Student: A phenylalanine on a helix stands out in this site on the carrier domain-containing protein from Pseudomonas. The binder is an antibody Fv.

The target sequence is: MDREGIKQRVLDALGIILVDKSPIHDEATFAELVLDKEDVDDLFARLESLFGCRFPGFIRERASLRPEHVSLPMLVDLILLMQQETDSPSRSDEKGSPTGKRRS

The starting design is: VH: EVTLKESGPALVKPTQTLTLTCTFSGFDMSTQIVGAGWIRQPPGKALEWLANIISDVSKDYNPSLKNRLTISKDTSKNQVVLTMTNMDPVDTATYYCARYEGGGFDVWGQGTMVTVSS VL: DIQMTQSPSSLSASVGDRVTITCLASEDILYDLAWYQQKPGKAPKLLIYAADNLQSGVPSRFSGSGSGTDYTLTISSLQPEDFATYYCQQNLKLPLTFGGGTKVEIK

Structure prediction before any mutation:
Amino acid sequence: MDREGIKQRVLDALGIILVDKSPIHDEATFAELVLDKEDVDDLFARLESLFGCRFPGFIRERASLRPEHVSLPMLVDLILLMQQETDSPSRSDEKGSPTGKRRS
Amino acid sequence: EVTLKESGPALVKPTQTLTLTCTFSGFDMSTQIVGAGWIRQPPGKALEWLANIISDVSKDYNPSLKNRLTISKDTSKNQVVLTMTNMDPVDTATYYCARYEGGGFDVWGQGTMVTVSS
Amino acid sequence: DIQMTQSPSSLSASVGDRVTITCLASEDILYDLAWYQQKPGKAPKLLIYAADNLQSGVPSRFSGSGSGTDYTLTISSLQPEDFATYYCQQNLKLPLTFGGGTKVEIK
């Protein structure tokens, strides 16, 4: 899936989670989105299921403690990185690709 | 096959700024995203993480060194660059660049030894 | 910072031995642990990621296990090429931190 497809899926997930969708834009930070802990956990769970991946723990911690330092482009970059498993193994995966595509 | 190679000075004087370059081969940063990090190892000691970069908006630094480190990508040159200011003899180490795949560092350069002395 | 404590710091073993190396984190790291092998004068090599996933190209005699704060690397039948120093690394919180290493030597 290319960057635009990943971005759209992230935006769609936010649209499901948030009652007020007005702060959603391509470069929003988690602070601008006003996500509480439950929303953040729900978002990560949805994205992990959707992309067959597991986010590194540091991004979850940053989302909780420093939400102004987590943005949608950063999240999309990280998903895109984990999706590029054909060159080497990573954690993401369900497609029968190299071991690095596995989920936990 | 993706390979990484570190380049930079072998000798740096105290207070000087170190600039290290990591060059990727077998990969094109202009068409694919890549995560990269820098790790150092003083002689006979354990590994210490310095910084990671995925993009201009996705950078992380070891907090103990944050004021001294800058990491960047030059995608036109297939390079990741680390700058470390105010070098001190305790910073003497082998410096590695490595590809970061979200769960670990799966491809490493050979490392470059940097000695800091007068 | 999450402190990673490896034990033992060194061990001597013979070819064919089963070797276990332990990594203790100062707090729960939720399986977010990697293992690396490093030979003298060489860069580290990733063996295991996410506690129990074998990196592509790594022999099946290497395995990882554990949960919470306690993790183990096992070499089921030690080979001559396995004499090296092994490092664990937690990937849960910044700064990313490594254990102190376990040196596996020929007996």
């Amino acid at each position: 899936m290319d960057r635009e497809g990943i971005k759209q899926r992230v935006l769609d997930a936010l649209g499901i989670i948030l009652v007020d969708k007005s702060p959603i834009h391509d470069e929003a930070t988690f602070a601008e989105l006003v996500l509480d802990k439950e929303d953040v956990d729900d978002l990560f769970a949805r994205l992990e299921s959707l992309f067959g991946c597991r986010f590194p723990g540091f991004i979850r911690e940053r989302a909780s403690l420093r939400p102004e330092h987590v943005s949608l482009p950063m999240l999309v970059d990280l998903i895109l990185l984990m999706q590029q498993e054909t060159d080497s193994p990573s954690r993401s995966d369900e497609k029968g690709s190299p071991t690095g595509k596995r989920r936990s | 096959e993706v390979t990484l190679k570190e380049s930079g000075p072998a000798l740096v004087k105290p207070t000087q700024t170190l600039t290290l370059t990591c060059t990727f081969s077998g990969f094109d940063m202009s068409t694919q995203i890549v995560g990269a990090g820098w790790i150092r190892q003083p002689p006979g000691k354990a590994l210490e993480w310095l910084a990671n970069i995925i993009s201009d908006v996705s950078k992380d630094y070891n907090p103990s060194l944050k004021n001294r480190l800058t990491i960047s990508k030059d995608t036109s040159k297939n390079q990741v660059v680390l700058t470390m200011t105010n070098m001190d003899p305790v910073d003497t180490a082998t410096y590695y660049c490595a590809r970061y795949e979200g769960g670990g560092f799966d491809v490493w350069g050979q490392g470059t030894m940097v000695t800091v002395s007068s | 910072d999450i402190q990673m404590t490896q034990s033992p710091s060194s061990l001597s073993a013979s070819v064919g031995d089963r070797v276990t190396i332990t990594c203790l984190a100062s707090e729960d790291i939720l399986y977010d642990l990697a293992w690396y092998q490093q030979k003298p004068g060489k860069a580290p090599k990733l063996l295991i990621y996410a506690a129990d996933n074998l990196q592509s190209g790594v022999p099946s005699r290497f395995s990882g296990s554990g949960s919470g704060t306690d993790y183990t690397l096992t070499i089921s039948s030690l080979q001559p090429e396995d004499f090296a120093t092994y490092y664990c690394q937690q990937n849960l919180k910044l700064p990313l931190t490594f254990g102190g290493g376990t040196k596996v030597e020929i007996k």

How do they meet?

Tutor: That residue is Phe58. Target residues take no prefix, while antibody residues take H: or L: for the heavy or light chain and are numbered sequentially along each, not by an antibody scheme. Every structure and binding outcome here is computed, not measured.

At the start, H:Tyr100 and L:Leu94 lie against Phe58. H:Ile33 and H:Ile54 cover the helix from Asp77 to Leu81, and salt bridges join H:Asp60 to Arg62 and L:Lys93 to Glu61.

Student: After L:p.Leu92Glu, does binding go down?

Tutor: No, it is predicted to go up, and this mutant becomes the current lead. In CDR-L3, glutamate touches Gly57 and makes a backbone-to-backbone hydrogen bond with Phe58, just as leucine does. The pose shifts, but these unchanged contacts do not explain the gain.

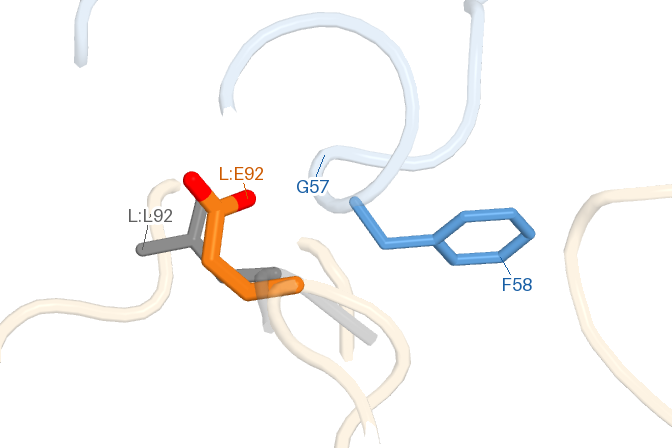
L:p.Leu92Glu beside Gly57 and Phe58, with the old side chain gray, the new one orange and target residues blue. These views use one predicted model apiece and draw its polar contacts as dashes; only those that persist from model to model count as bonds in the text.

Student: Is L:p.Asp52Met/L:p.Asn91Trp better, worse or the same as the current lead?

Tutor: Worse, by prediction, so it is dropped. L:Met52 in CDR-L2 reaches Pro98, where aspartate has no lasting contact. L:Trp91 leans on Phe58, but the asparagine's backbone hydrogen bond to Gly57 disappears and the antibody moves. The bulky ring may displace CDR-L3, though the replacements are not separated.

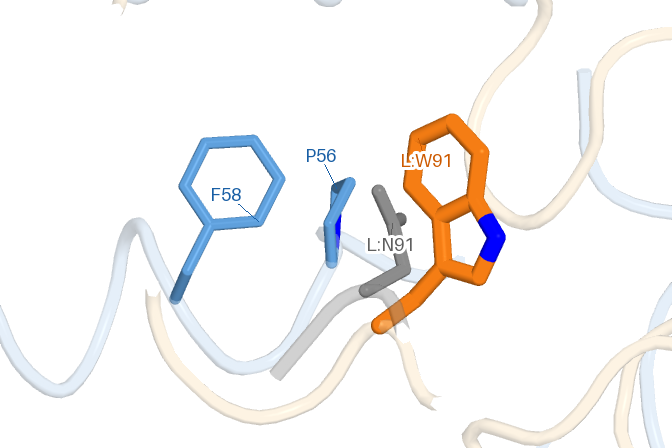
L:p.Asn91Trp with target Pro56 and Phe58.

Student: What happens to binding with H:p.Asp60Ser/L:p.Lys93Arg?

Tutor: Predicted binding gets much weaker. L:Arg93 keeps the lysine's salt bridge to Glu61, whereas H:Ser60 in CDR-H2 loses the bridge to Arg62 and only grazes it. The missing charge pair is the likelier cause.

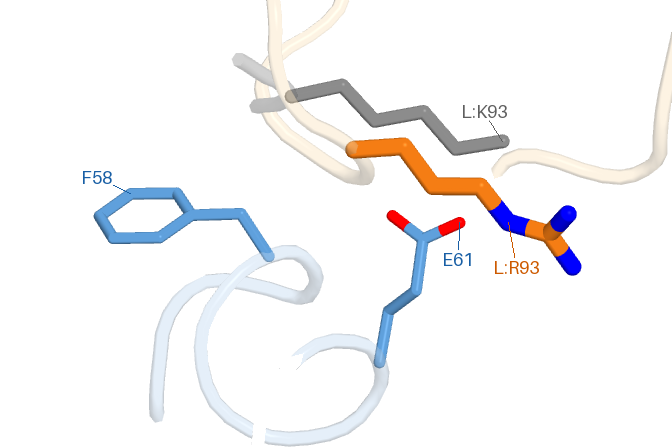
L:p.Lys93Arg with target Phe58 and Glu61.

Student: Choose one label for H:p.Asp60Thr/L:p.Tyr49Phe: beneficial, detrimental or neutral.

Tutor: Detrimental, in the prediction. Threonine also gives up the Arg62 bridge, and in the shifted pose L:Leu96 leaves Phe58. In the framework, L:Tyr49 hardly reaches Arg91, while phenylalanine rests against Ser97 and Pro98. That added contact apparently cannot cover the losses.

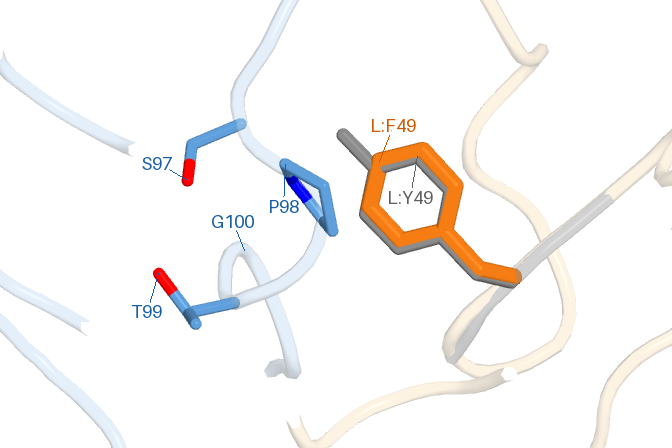
L:p.Tyr49Phe near target Ser97 and Pro98, with the old binder laid onto the new pose.

Student: Would H:p.Ile33Trp/L:p.Asn91Ser be preferred over the current lead?

Tutor: No, the lead is predicted to bind far better. There, H:Ile33 in CDR-H1 sits against Asp77 and Leu80, and L:Asn91 bonds to the Gly57 backbone. The mutant cannot be placed reliably, so its contacts are unknown. Tryptophan may be too large to fit against the helix.

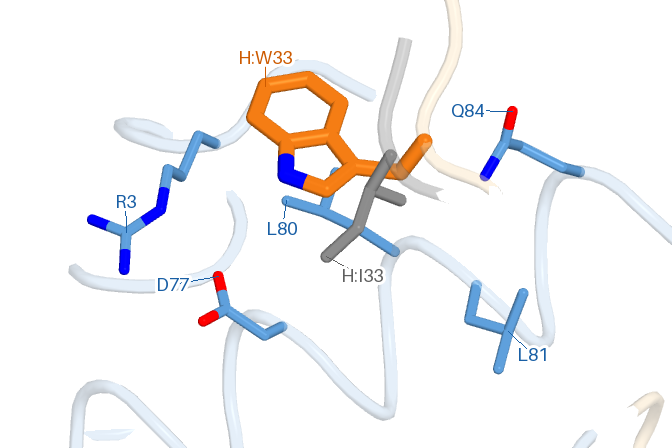
H:p.Ile33Trp with target Asp77, Leu80, Leu81 and Gln84.

Student: Does binding fall after H:p.Ile33Pro/L:p.Glu92Gln?

Tutor: No, computed binding rises, and both replacements enter the current lead. H:Pro33 keeps the Leu80 contact, leaves Asp77 and adds a backbone hydrogen bond to Gln84. L:Gln92 makes the same contacts as glutamate. As the pose shifts, H:Tyr100 reaches Pro56, while H:Ile54 and H:Ser55 let go of Asp77. Proline restricts the backbone and may hold the loop in a useful shape, but its share of the gain is not isolated.

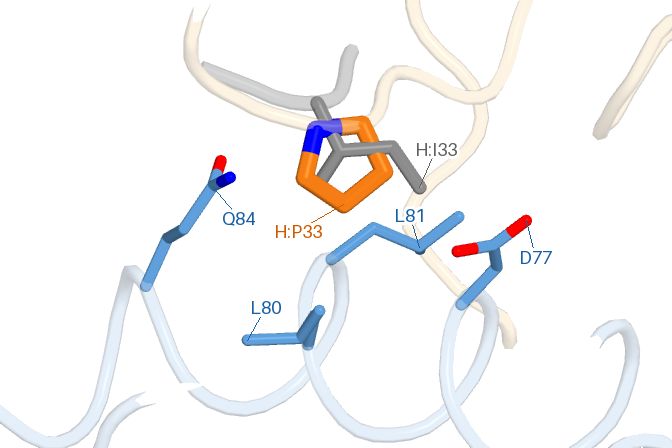
H:p.Ile33Pro with target Asp77, Leu80, Leu81 and Gln84.

Student: Is H:p.Ile54Leu/H:p.Tyr100Glu better, worse or the same?

Tutor: Far worse, as modelled. In the lead, H:Ile54 of CDR-H2 touches Leu78, and H:Tyr100 of CDR-H3 covers Pro56 and Phe58. No dependable arrangement emerges for the mutant. A carboxylate is probably a poor partner for those nonpolar rings, though the leucine could also contribute.

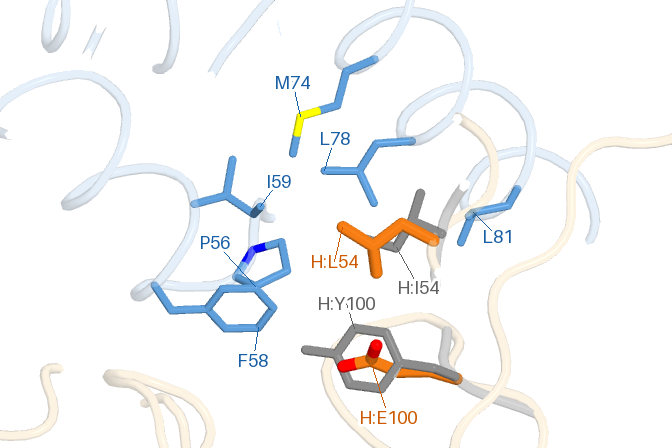
H:p.Ile54Leu/H:p.Tyr100Glu laid onto the earlier pose, near target Pro56, Phe58 and Leu78.

Student: What happens with H:p.Tyr100Gln alone?

Tutor: Predicted binding gets much weaker, again without a trustworthy pose. Glutamine is uncharged, so an unwanted charge cannot be the whole story at this position. This single replacement suggests that the tyrosine's broad aromatic face against Pro56 and Phe58 is what matters.

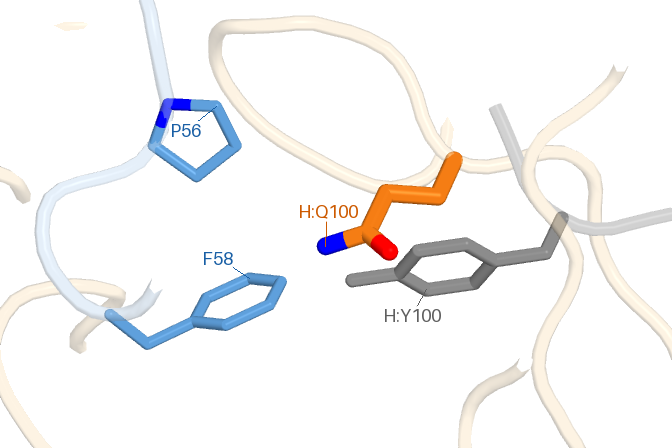
H:p.Tyr100Gln with target Pro56 and Phe58.

Student: Is L:p.Gln92Glu/L:p.Leu94Val beneficial, detrimental or neutral?

Tutor: Neutral, by prediction, so the lead stays. L:Glu92 keeps the backbone bond to Phe58 and trades contact with Gly57 for a salt bridge to Arg60. L:Val94 still touches Phe58, as leucine does. Either both changes matter little or they offset each other.

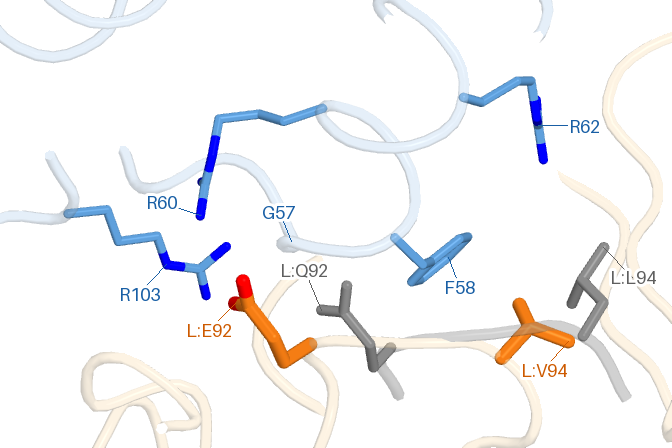
L:p.Gln92Glu/L:p.Leu94Val with target Gly57, Phe58 and Arg60.

Student: Would H:p.Asp60Ser be preferred for engaging the target?

Tutor: No, the current lead is expected to bind far better. Serine lacks the charge that pairs with Arg62, and the mutant has no convincing placement. With nothing else changed, this is the clearest evidence for keeping H:Asp60.

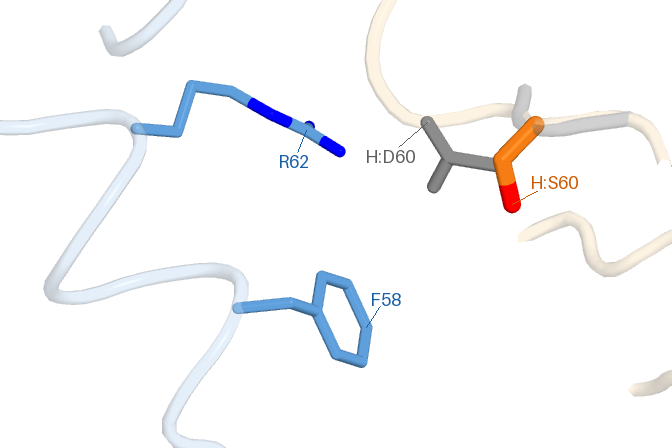
H:p.Asp60Ser laid onto the earlier pose, beside target Phe58 and Arg62.

Student: After H:p.Pro33Leu/H:p.Glu101Arg, does binding go down?

Tutor: No, it stays about level in the prediction, and neither replacement is kept. H:Leu33 retains Leu80 and the backbone bond to Gln84, so that bond does not require proline, and it adds Asp77. In CDR-H3, H:Arg101 touches Glu85 as glutamate does and also bonds to the Gln84 backbone. However, H:Tyr100 comes away from Pro56 and Phe58, which may cancel the gains.

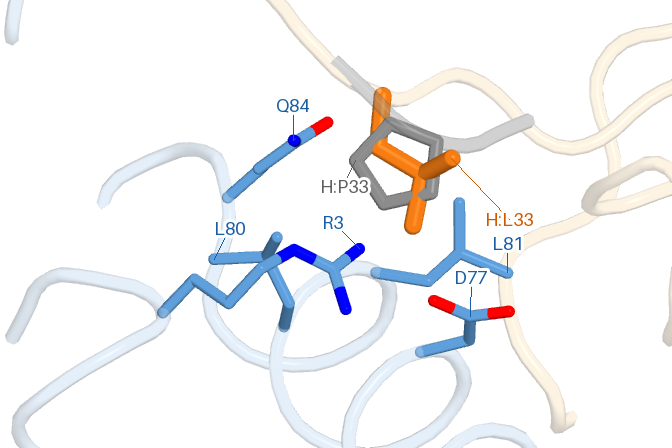
H:p.Pro33Leu with target Asp77, Leu80, Leu81 and Gln84.

Student: Is H:p.Glu101Lys/L:p.Gln92Glu better, worse or the same as the current lead?

Tutor: Better, as computed, and it becomes the current lead. H:Glu101 sits against Glu85, acid beside acid. Lysine instead lies along Leu81, Met82 and Gln84 and hydrogen-bonds to the Gln84 backbone. L:Glu92 again exchanges its Gly57 contact for the Arg60 bridge.

In the shifted pose, H:Ser55 regains Asp77, and H:Asp106 is no longer close to Glu85. Less repulsion and a closer fit at the helix end plausibly help, but neither replacement can take the credit alone.

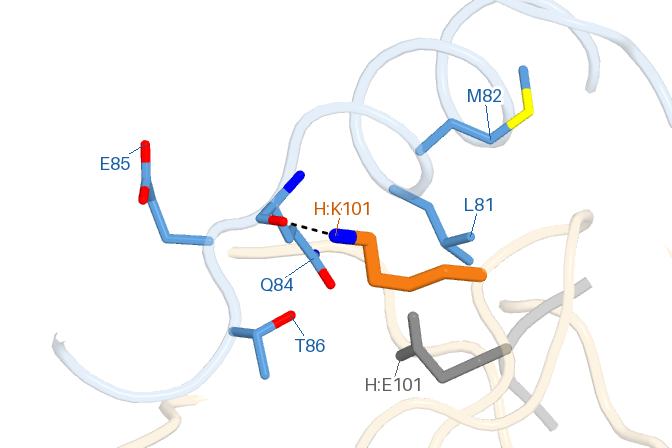
H:p.Glu101Lys with target Leu81, Met82, Gln84 and Glu85.

Student: What happens if we go with L:p.Asp52Tyr?

Tutor: Very little; predicted binding is roughly unchanged, and aspartate stays. Neither side chain holds a steady contact with the target, so the ring seems to have nothing to work on. Elsewhere H:Ile54 picks up Leu78, without evident benefit.

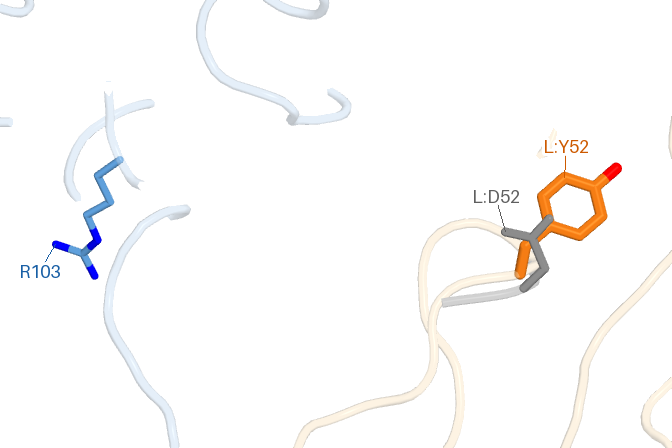
L:p.Asp52Tyr with target Arg103.

Student: Which label fits H:p.Ile54Trp/L:p.Asp52Gln: beneficial, detrimental or neutral?

Tutor: Strongly detrimental, by prediction, and the bound arrangement is too uncertain to read. In this lead H:Ile54 touches Phe58, while L:Asp52 has no regular partner. Since the light-chain position tolerates tyrosine, crowding by tryptophan near Phe58 is the more plausible cause.

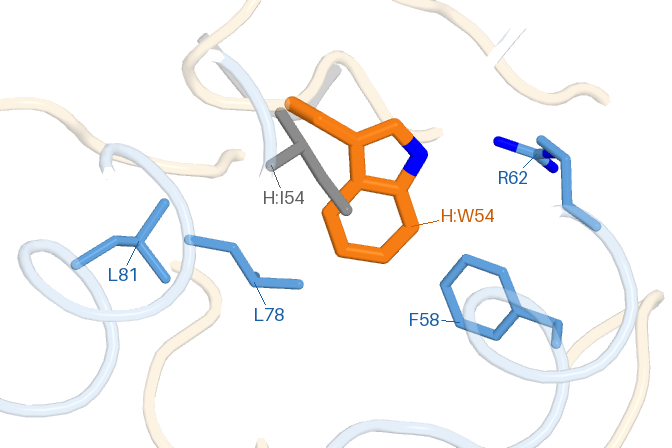
H:p.Ile54Trp laid onto the earlier pose, near target Phe58, Arg62, Leu78 and Leu81.

Student: Would H:p.Tyr100Val/L:p.Asp52Met be preferred over the current lead?

Tutor: No, the lead has better predicted binding. H:Val100 loses Phe58 and only brushes Leu81, while L:Met52, like aspartate, finds no stable partner. The pose moves and L:Asp32 gains a salt bridge to Arg54, but H:Arg99 loses its bond to the Glu85 backbone. Being nonpolar seems insufficient without the tyrosine's reach.

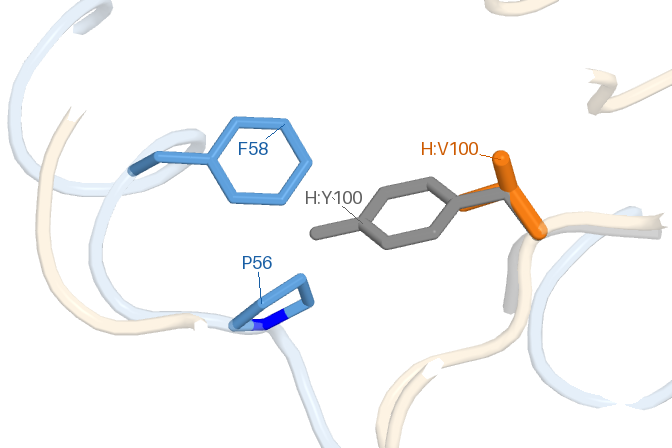
H:p.Tyr100Val with target Pro56 and Phe58.

Student: Does binding drop after H:p.Tyr100Asp/L:p.Leu54His?

Tutor: Yes, it is predicted to drop. H:Asp100 also gives up Phe58 and scarcely meets Leu81, and neighboring H:Lys101 slips off Leu81. Neither L:Leu54 nor its histidine replacement in CDR-L2 engages the target consistently, which points to the missing tyrosine again.

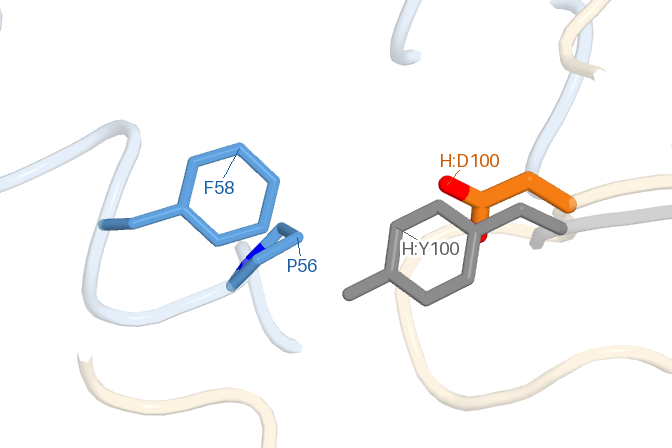
H:p.Tyr100Asp with target Pro56 and Phe58.

Student: Is L:p.Asn91Ser/L:p.Glu92Asn better, worse or the same?

Tutor: About the same, as modelled, so the lead stays. L:Ser91 keeps the backbone bond to Gly57 and adds one to Phe58. L:Asn92 keeps its own backbone bond to Phe58 but loses the Arg60 bridge. This stretch appears to grip mainly through its backbone. Tolerance of serine here also casts suspicion on H:Trp33 in the earlier pairing.

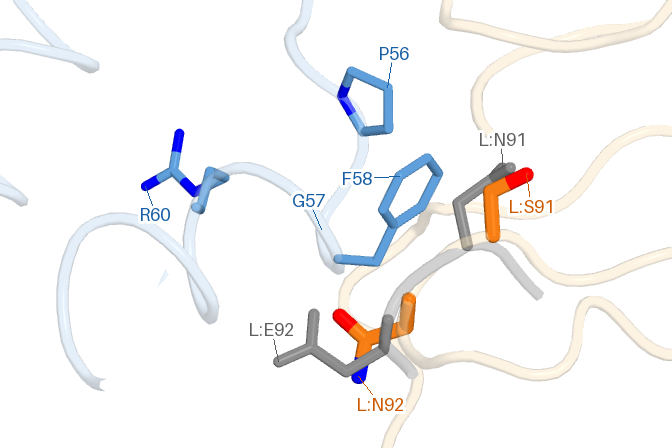
L:p.Asn91Ser/L:p.Glu92Asn with target Gly57, Phe58 and Arg60.

Student: Which design is best overall?

Tutor: The one carrying H:p.Ile33Pro/H:p.Glu101Lys/L:p.Leu92Glu. It is predicted to bind far better than the start, and its interface is modelled with confidence.

Its sequence is: VH: EVTLKESGPALVKPTQTLTLTCTFSGFDMSTQPVGAGWIRQPPGKALEWLANIISDVSKDYNPSLKNRLTISKDTSKNQVVLTMTNMDPVDTATYYCARYKGGGFDVWGQGTMVTVSS VL: DIQMTQSPSSLSASVGDRVTITCLASEDILYDLAWYQQKPGKAPKLLIYAADNLQSGVPSRFSGSGSGTDYTLTISSLQPEDFATYYCQQNEKLPLTFGGGTKVEIK

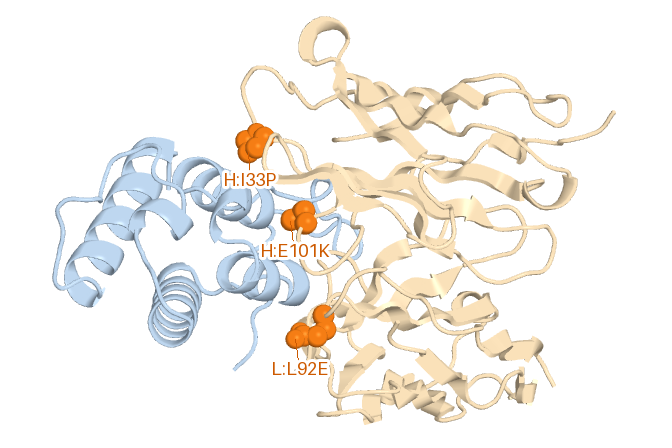
The whole final complex, with the target pale blue, the binder pale orange and side chains that differ from the start as orange spheres.

Student: So what does this target want from a binder?

Tutor: The predictions favor a nonpolar surround for Phe58, built from H:Tyr100, H:Ile54, L:Leu94 and L:Leu96, together with the negative charge of H:Asp60 facing Arg62. The tyrosine and aspartate have the firmest support, since replacing either alone is very costly.

They also favor CDR-L3 backbone bonds to Gly57 and Phe58, with a modest polar side chain at L:91 and a polar one at L:92. Glutamate ranks above leucine there, although its Arg60 bridge appears optional. Along the helix leading to Gln84, they favor proline at H:33 and lysine at H:101, each supported only as part of a pair.

They argue against glutamate, glutamine, valine or aspartate in place of H:Tyr100, and against removing the charge of H:Asp60. On the evidence of paired replacements, tryptophan is also best avoided at H:33, H:54 and L:91.